# Fitting a minibinder to a Robiginitalea flavodoxin domain

A tryptophan on a leucine-rich helix is the landmark of this site on a flavodoxin domain-containing protein from Robiginitalea. All structures and binding outcomes here come from computation, and none is measured.

Target sequence: MKAAILYSGNYGSTCQYAEWLGEATGLPVFDVRKDPPEPWNYDILILGSSVRVGKPTISKWVKKNWTQLNGRPLLLFSVSGTAPEDPDLLLWMKRGLGEEIFSQMEYVPLRGRMVVSELPWWSRILLKGLARAIKDPEESKRMTEGFDFMDRESLEPIVCWFEKQTRPEQARKRVRVPEMA

Starting binder, 92 residues: DDFEEAFEVFKKMFEDFNKNGSMSSKEILEFFDKAEEDTNSEFIKLAKEAFLEFRDDDDDNEIDIKSIGSLIDFALYIGEKALEKLDARRNQ

This is the structural model for those sequences.
């Protein structure tokens, strides 16, 4: 059984999560923008995506390659500053991928980071100026100072999902209830 | 100057969002068209190019920005792309 992690992201948060996941699972990690392997080479795929302008950045690549992806166990994780429980995340995934494609994926939203000093100078000026238009003081602070919501433990549902995909079907059917004391 | 004019345009975009509560991809395009008429900003011109490339990618997505955080992400993304285009012109 072959599996891989494929990601799309312009900044380090998505890449960092993909690398941490590769360490935890032993899976190879590829950037879909840098000549990735053909998806049909793998039985299971974990896909990682940034969210930019209301869409997952991987969505174009997924749609282009859907004939090779369809019918495989798929997990999508997203990386953004948006809280995982925010319903907008599901709306953006559906708009980027379509309901048919997205419904065939396990989905895990993750939180990223923004390091203001690493942003282009225009972005820093824009954030500083627009902070005055932000009514929520905590949001305004995050915009001017940045934020780091990266959490390696948030990958645990992804690791659990992957382990279930590799678990022998017969072993799962033989779970003894109520052996635990 | 050019960047100061561009900043005022984005500031007005945020003010309109605060009033209306949302901003669609059609409204974004109308905003850039109006801004191009009202300014001679090269940065705004390049920002519009970046938005059109993003929108024309596969389909006419109906982007519907309903949070200030999403609007900030939009402004940062488009600004990043506009700067890349500006830098490319310098290196010609």
């Amino acid at each position: 059984m072959k599996a891989a992690i494929l990601y799309s992201g312009n900044y380090g948060s998505t890449c960092q999560y993909a690398e941490w996941l590769g360490e935890a699972t032993g899976l190879p990690v590829f950037d879909v923008r840098k000549d990735p392997p053909e998806p049909w080479n793998y039985d299971i795929l974990i896909l990682g995506s940034s969210v930019r302008v209301g869409k997952p950045t991987i969505s174009k690549w997924v749609k282009k390659n859907w004939t090779q992806l369809n019918g495989r166990p798929l997990l999508l994780f997203s990386v953004s500053g948006t809280a995982p429980e925010d319903p907008d995340l599901l709306l953006w995934m559906k708009r980027g991928l379509g309901e048919e494609i997205f419904s065939q994926m396990e989905y895990v939203p993750l939180r990223g980071r923004m390091v203001v000093s690493e942003l282009p100078w225009w972005s820093r000026i824009l954030l500083k100026g627009l902070a005055r238009a932000i009514k929520d003081p905590e949001e305004s602070k995050r915009m001017t100072e940045g934020f780091d919501f990266m959490d390696r433990e948030s990958l645990e549902p992804i690791v659990c999902w992957f382990e279930k995909q590799t678990r022998p079907e017969q072993a799962r059917k033989r779970v003894r209830v109520p052996e635990m004391a | 100057d050019d960047f100061e004019e561009a900043f005022e345009v984005f500031k007005k975009m945020f003010e309109d969002f605060n009033k209306n509560g949302s901003m669609s991809s059609k409204e974004i395009l109308e905003f850039f068209d109006k801004a191009e008429e009202d300014t001679n900003s090269e940065f705004i011109k390049l920002a519009k190019e970046a938005f059109l490339e993003f929108r024309d990618d596969d389909d006419d997505n109906e982007i519907d920005i309903k949070s200030i955080g999403s609007l900030i992400d939009f402004a940062l993304y488009i600004g990043e792309k506009a700067l890349e285009k500006l830098d490319a012109r310098r290196n010609q």

That tryptophan is the target's W122, followed along its helix by L126, L127 and L130. A nearby target loop carries R52 and V53. The binder meets this surface mainly with helices 1 and 4. Each round mutates the template, meaning the best binder so far, and is compared with it.

## The binder's loop and helix 4

What comes of D58→Q/I63→R/G79→T? In the binder's loop, D58 has no steady contact and I63 grazes target V53, while G79 in helix 4 just reaches W122. The mutant is expected to be a stronger binder and becomes the template. T79 packs against W122, R63 lies against target R95 despite their like charges, and Q58 brushes K55 and R95. Giving a glycine position a side chain plausibly fills space beside the tryptophan, but no mutation can be credited alone.

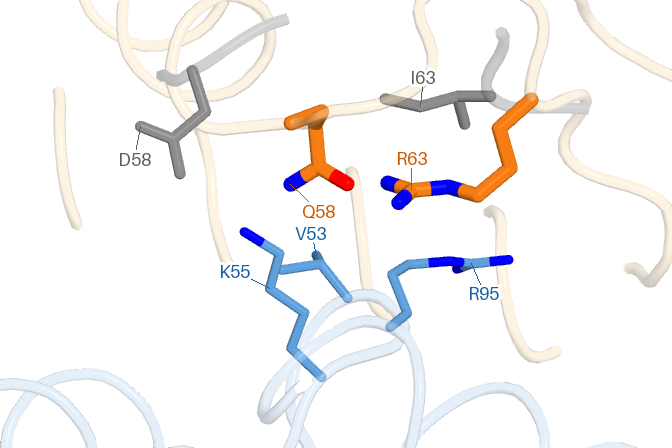
I63→R and D58→Q near target V53, K55 and R95, with the old binder laid onto the new pose, old side chains gray, new ones orange and target residues blue. These views use one predicted model apiece and draw its polar contacts as dashes; the text follows the consensus of the predictions, so the two can differ.

What does E80→D do to helix 4, where the glutamate forms a salt bridge with target R52 and rests on W122? It is predicted to impair binding, so the template stands. D80 still touches W122, but the bridge is gone. Aspartate has the same charge and one carbon fewer, which suggests that reach matters here.

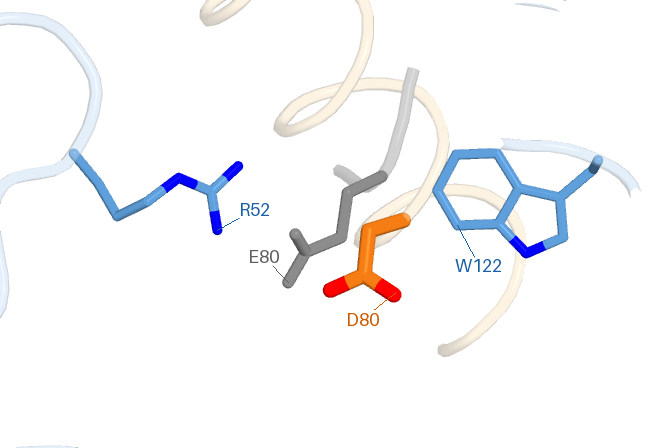
E80→D beside target R52 and W122.

How does F14→M/D73→E/Y77→N fare? F14 in helix 1 covers target L130. In helix 4, D73 pairs with R52, touches V53 and hydrogen-bonds to its backbone, while Y77 leans on both residues. The calculation disfavors this combination. M14 adds contact with A133, but E73 has no steady partner and N77 keeps only V53. A looser hold on the target's loop is a likely cause.

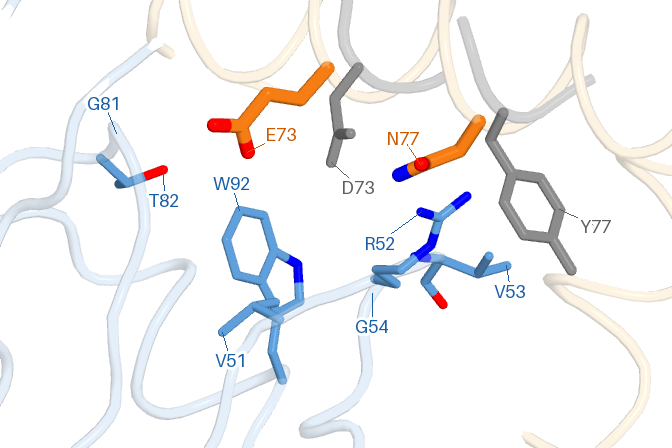
D73→E and Y77→N around target R52, V53 and G54.

What happens with R63→T, at the loop arginine lying against target R95? Predicted binding is about the same, and the template keeps R63. Threonine makes no steady contact, so the arginine seems dispensable, perhaps because charge repulsion offsets its packing.

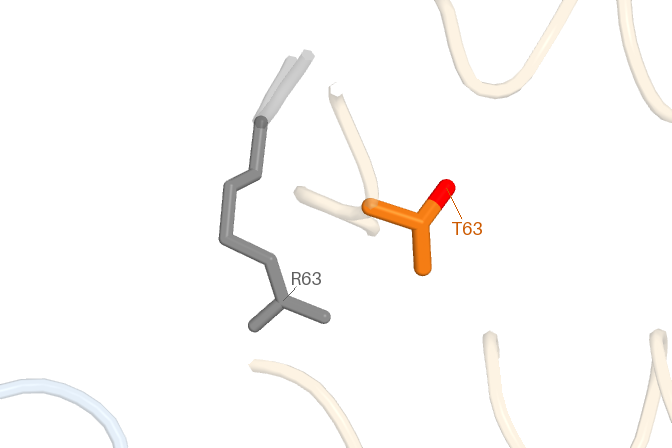
R63→T, with the old binder laid onto the new pose and no target residue close enough to draw.

## Helices 1 and 4 along the tryptophan's helix

How does the site take F10→Y/L76→Y? Binder F10 sits on target L130, and L76 on S123 and L127. The pair underperforms in silico and is dropped. Y10 touches L126 instead, while Y76 spreads over W122, S123, L126 and L127. Hydroxyl groups may be costly to bury among these leucines, or the larger ring at 76 may crowd them.

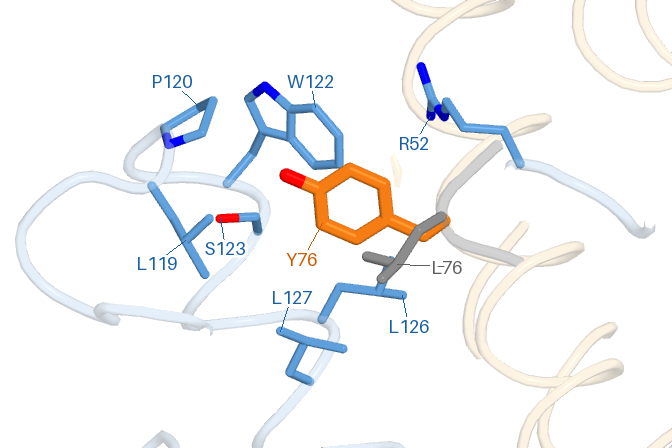
L76→Y among target residues including W122, S123, L126 and L127.

What follows from K11→R/F54→E/E80→V? K11 in helix 1 skims target L130, F54 in helix 3 rests on V53, and E80 bridges to R52. By the model, this mutant is far less likely to bind. R11 grazes L130 and A133, E54 stays on V53, and V80 keeps only W122. Binder N18 also loses its backbone hydrogen bond to K135, and D73 its packing on V53. The missing salt bridge probably contributes, as may a charge placed against valine.

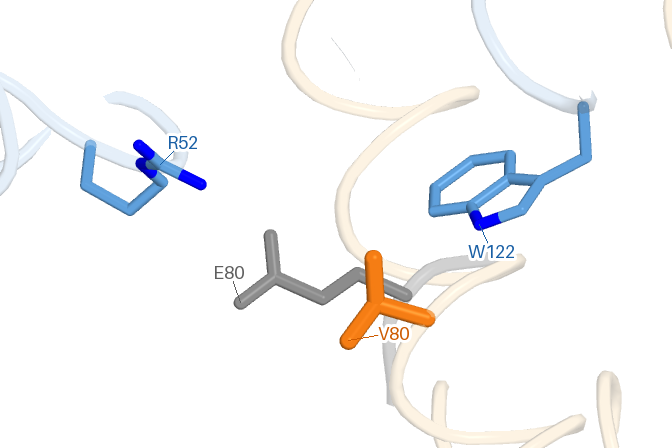
E80→V near target R52 and W122.

And F10→L/I68→M/E80→I? F10 contacts target L130, I68 in helix 4 touches E139, and E80 meets R52 and W122. The calculation strongly disfavors the trio and finds no reliable bound arrangement, leaving no new contacts to interpret. Isoleucine cannot form a salt bridge, but the other mutations may share the blame.

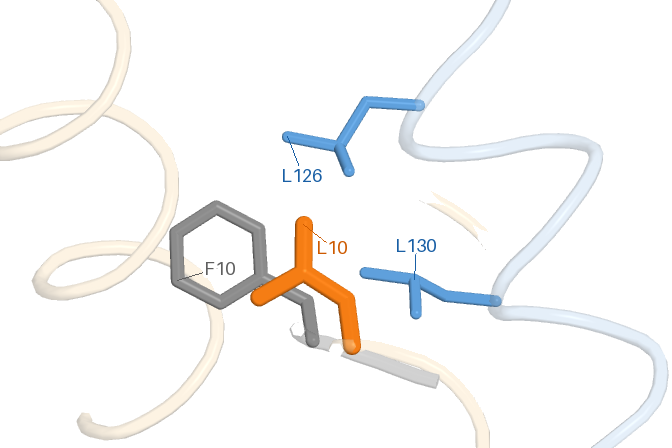
F10→L shown with target L126 and L130.

Where does N18→Y/R63→M/L76→F lead? N18 in helix 1 hydrogen-bonds to the backbone of target A133 and engages K135, R63 touches R95, and L76 meets S123 and L127. A weaker binder is expected, and the template is unchanged. Y18 packs on I134 and K135 and bonds to the latter's backbone, but loses the A133 bond. M63 has no steady contact. F76 adds L126, while binder F10 comes off L130. As with tyrosine, a ring at 76 may be too bulky, though neither is tested alone.

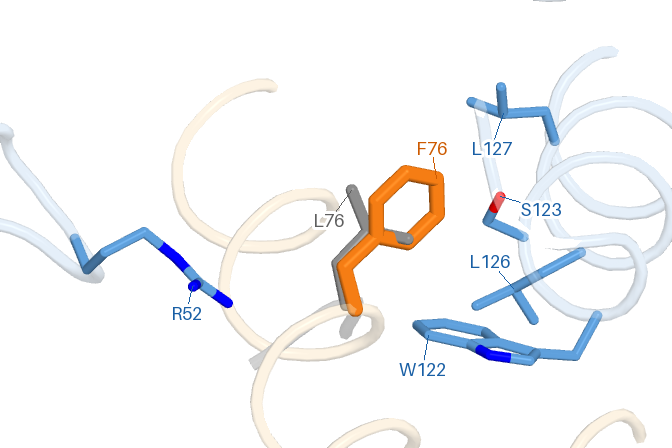
L76→F among target R52, W122, S123, L126 and L127.

What about F14→I, replacing the helix 1 ring that lies on target L130? This design outperforms the template in silico and takes its place. I14 touches L130, A133 and I134. Binder I72 gains L130 and I134, and T79 gains L126, although N18 loses its backbone bond to K135. The compact, branched side chain may let both helices settle more snugly.

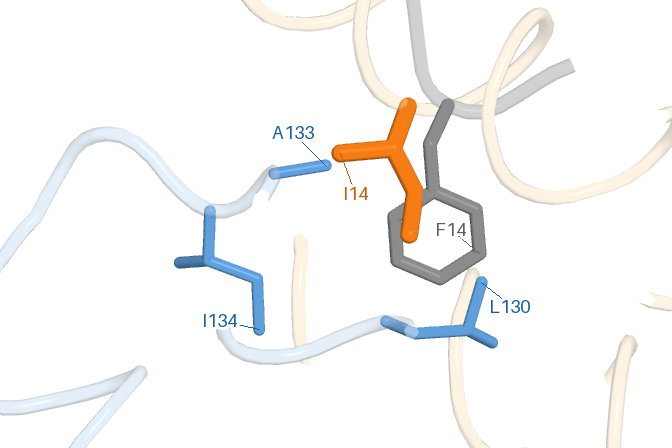
F14→I against target L130, A133 and I134.

## The rim and the face of helix 1

Does S24→T matter, in a binder loop position with no steady target contact? The calculation has no real preference, so serine stays. Threonine finds no partner either, as might be expected for a conservative swap away from the interface.

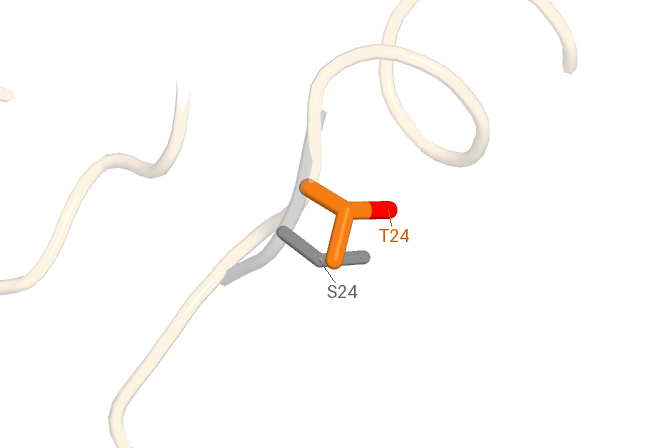
S24→T, with no target residue near enough to draw.

What is the effect of Y77→Q, where the helix 4 tyrosine covers target R52 and V53? Binding is predicted to be impaired, and Y77 is retained. Q77 touches only R52, and binder D73 stops packing on V53. Asparagine also reached just one of the two, so a broad ring seems suited to spanning both.

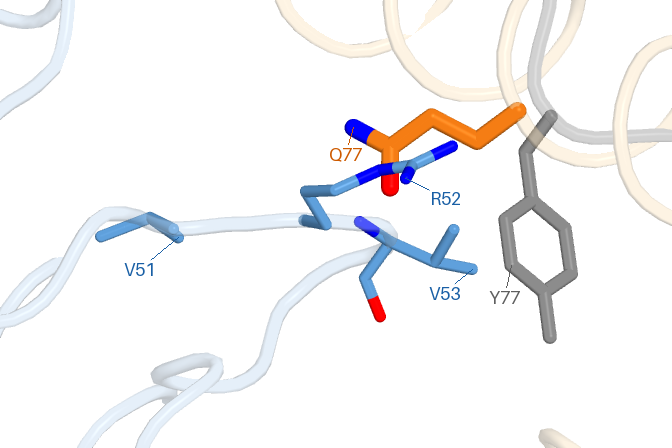
Y77→Q beside target V51, R52 and V53.

How does F7→I/S22→V compare? F7 in helix 1 lies across target L126, G129 and L130, while S22, in a loop, has no steady contact. The calculation favors the pair, and both enter the template. I7 keeps L126 and G129, binder K11 now packs on L130, and L76 gains L126. V22 stays clear of the target. Removing the ring may give neighbors room, although an indirect effect of V22 cannot be excluded.

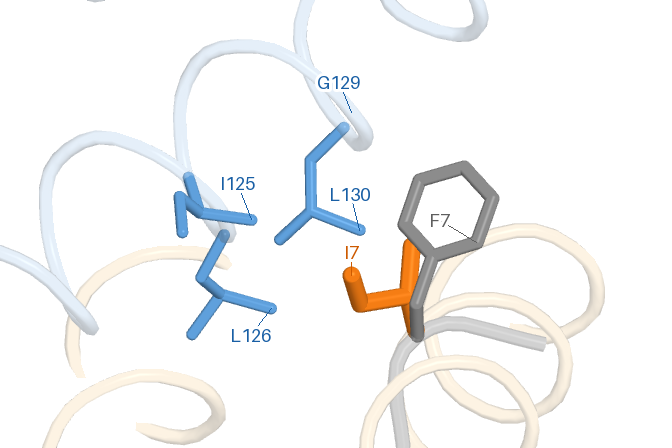
F7→I facing target I125, L126, G129 and L130.

What does K11→Q/G69→L bring? K11 packs on target L130 and A133 near the like-charged R132, and G69 in helix 4 grazes E139. The mutant is about as likely to bind, by the model, and is not adopted. Q11 touches G129 and A133 and hydrogen-bonds to the G129 backbone, while L69 brushes G81. The new bond and reduced repulsion may merely offset the lost L130 contact.

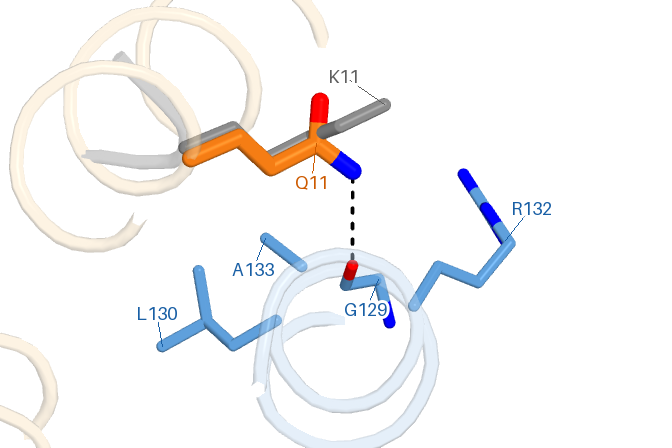
K11→Q near target G129, L130, R132 and A133.

What becomes of the design with F10→R/L83→M? F10 rests on target L130, and L83 in helix 4 on W122. It is expected to be a much weaker binder, and no dependable pose emerges. Putting a charge against leucine is the likelier problem, since methionine remains hydrophobic, but the two effects are not separated.

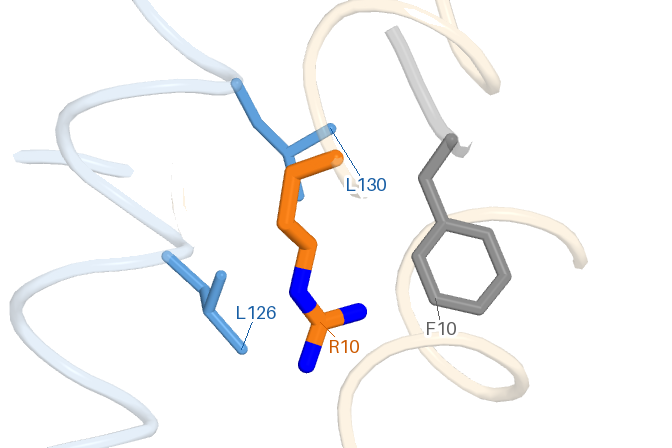
F10→R shown with target L126 and L130.

## Along helix 4

How does I72→S/D73→W turn out? I72 nestles among target L130, I134 and M143, and D73 holds V53 by packing and a backbone hydrogen bond. The mutant badly underperforms in silico. S72 only skims its three neighbors, W73 trades V53 for M114, and binder F10 loses L130. Giving up both hydrophobic packing and a polar anchor probably explains the drop.

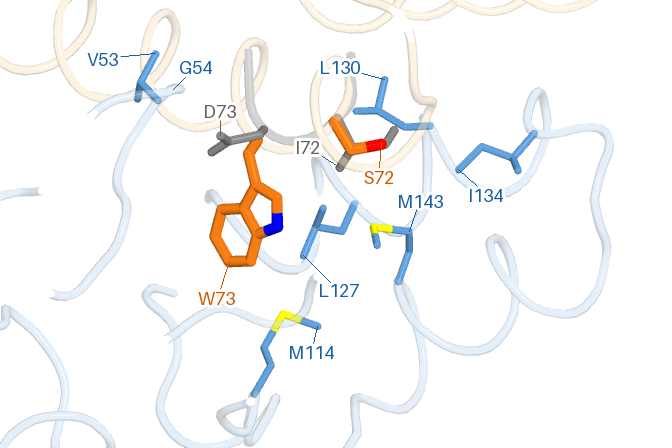
I72→S and D73→W among target residues including V53, M114, L130, I134 and M143.

What of I72→V alone, at that same contact with target L130, I134 and M143? Predicted binding hardly changes, and isoleucine stays. V72 keeps only M143, while binder I14 picks up I134. A slightly smaller hydrophobic residue seems tolerable, perhaps because its neighbor compensates.

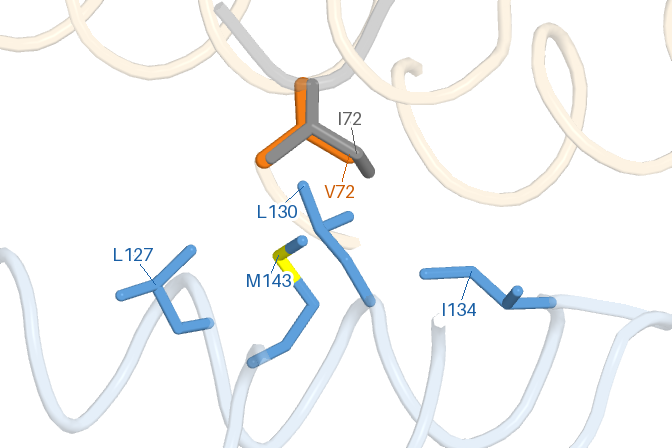
I72→V near target L127, L130, I134 and M143.

What results from I68→L/E80→K? I68 touches target I134 and E139, while E80 pairs with R52 and lies on W122. The model makes this design less likely to bind, so it is set aside. L68 keeps only I134, and binder I72 loses L130 and I134. K80 retains W122 but replaces the salt bridge with a positive charge, plausibly a poor neighbor for arginine.

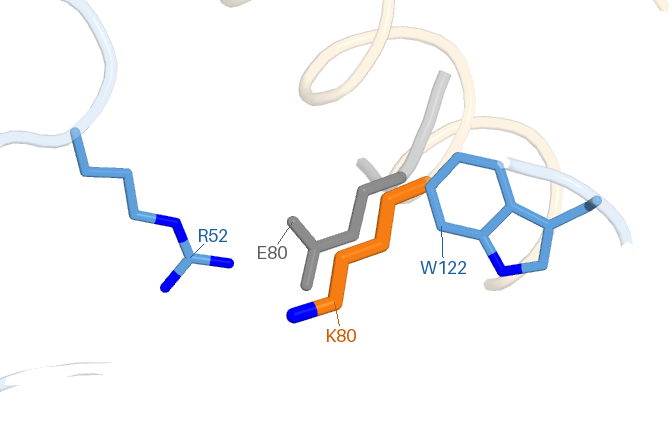
E80→K beside target R52 and W122.

## The whole interface

The best design carries F7→I/F14→I/S22→V/D58→Q/I63→R/G79→T. It is expected to be a far stronger binder than the starting design, and its interface is modelled with confidence.

Final binder: DDFEEAIEVFKKMIEDFNKNGVMSSKEILEFFDKAEEDTNSEFIKLAKEAFLEFRDDQDDNERDIKSIGSLIDFALYITEKALEKLDARRNQ

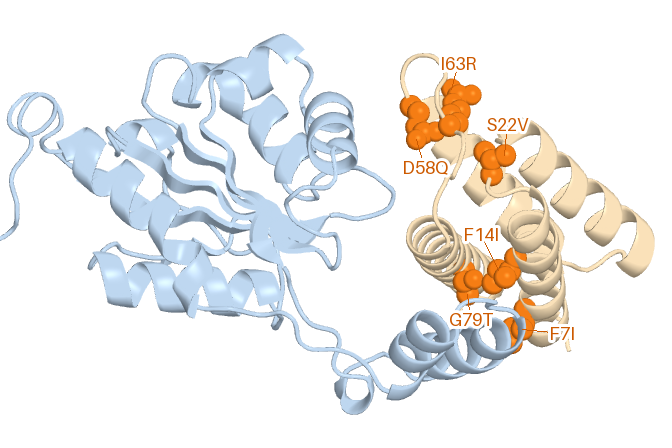
The final complex, with the target pale blue, the binder pale orange and side chains that differ from the start as orange spheres.

The predictions favor close hydrophobic packing along the target's W122 helix. Binder I7, F10 and I14 cover the stretch from L126 to A133, L76 meets L126 and L127, and F3, T79 and L83 surround W122. Position 72 suits isoleucine or valine beside target M143. Isoleucine is preferred to phenylalanine at 14, and possibly at 7.

At the edges, the predictions favor glutamate at binder position 80 to reach target R52, and tyrosine at 77 to span R52 and V53. They also support keeping D73 and N18, which bond to the backbones of target V53 and A133. Binder loop positions 24 and 63 appear more forgiving.

The clearest things to avoid are shortening E80 and replacing Y77 with a smaller polar residue. Removing or reversing the charge at 80, placing rings at 76, and replacing F10 or D73 also accompany poorer predictions, though always alongside other mutations.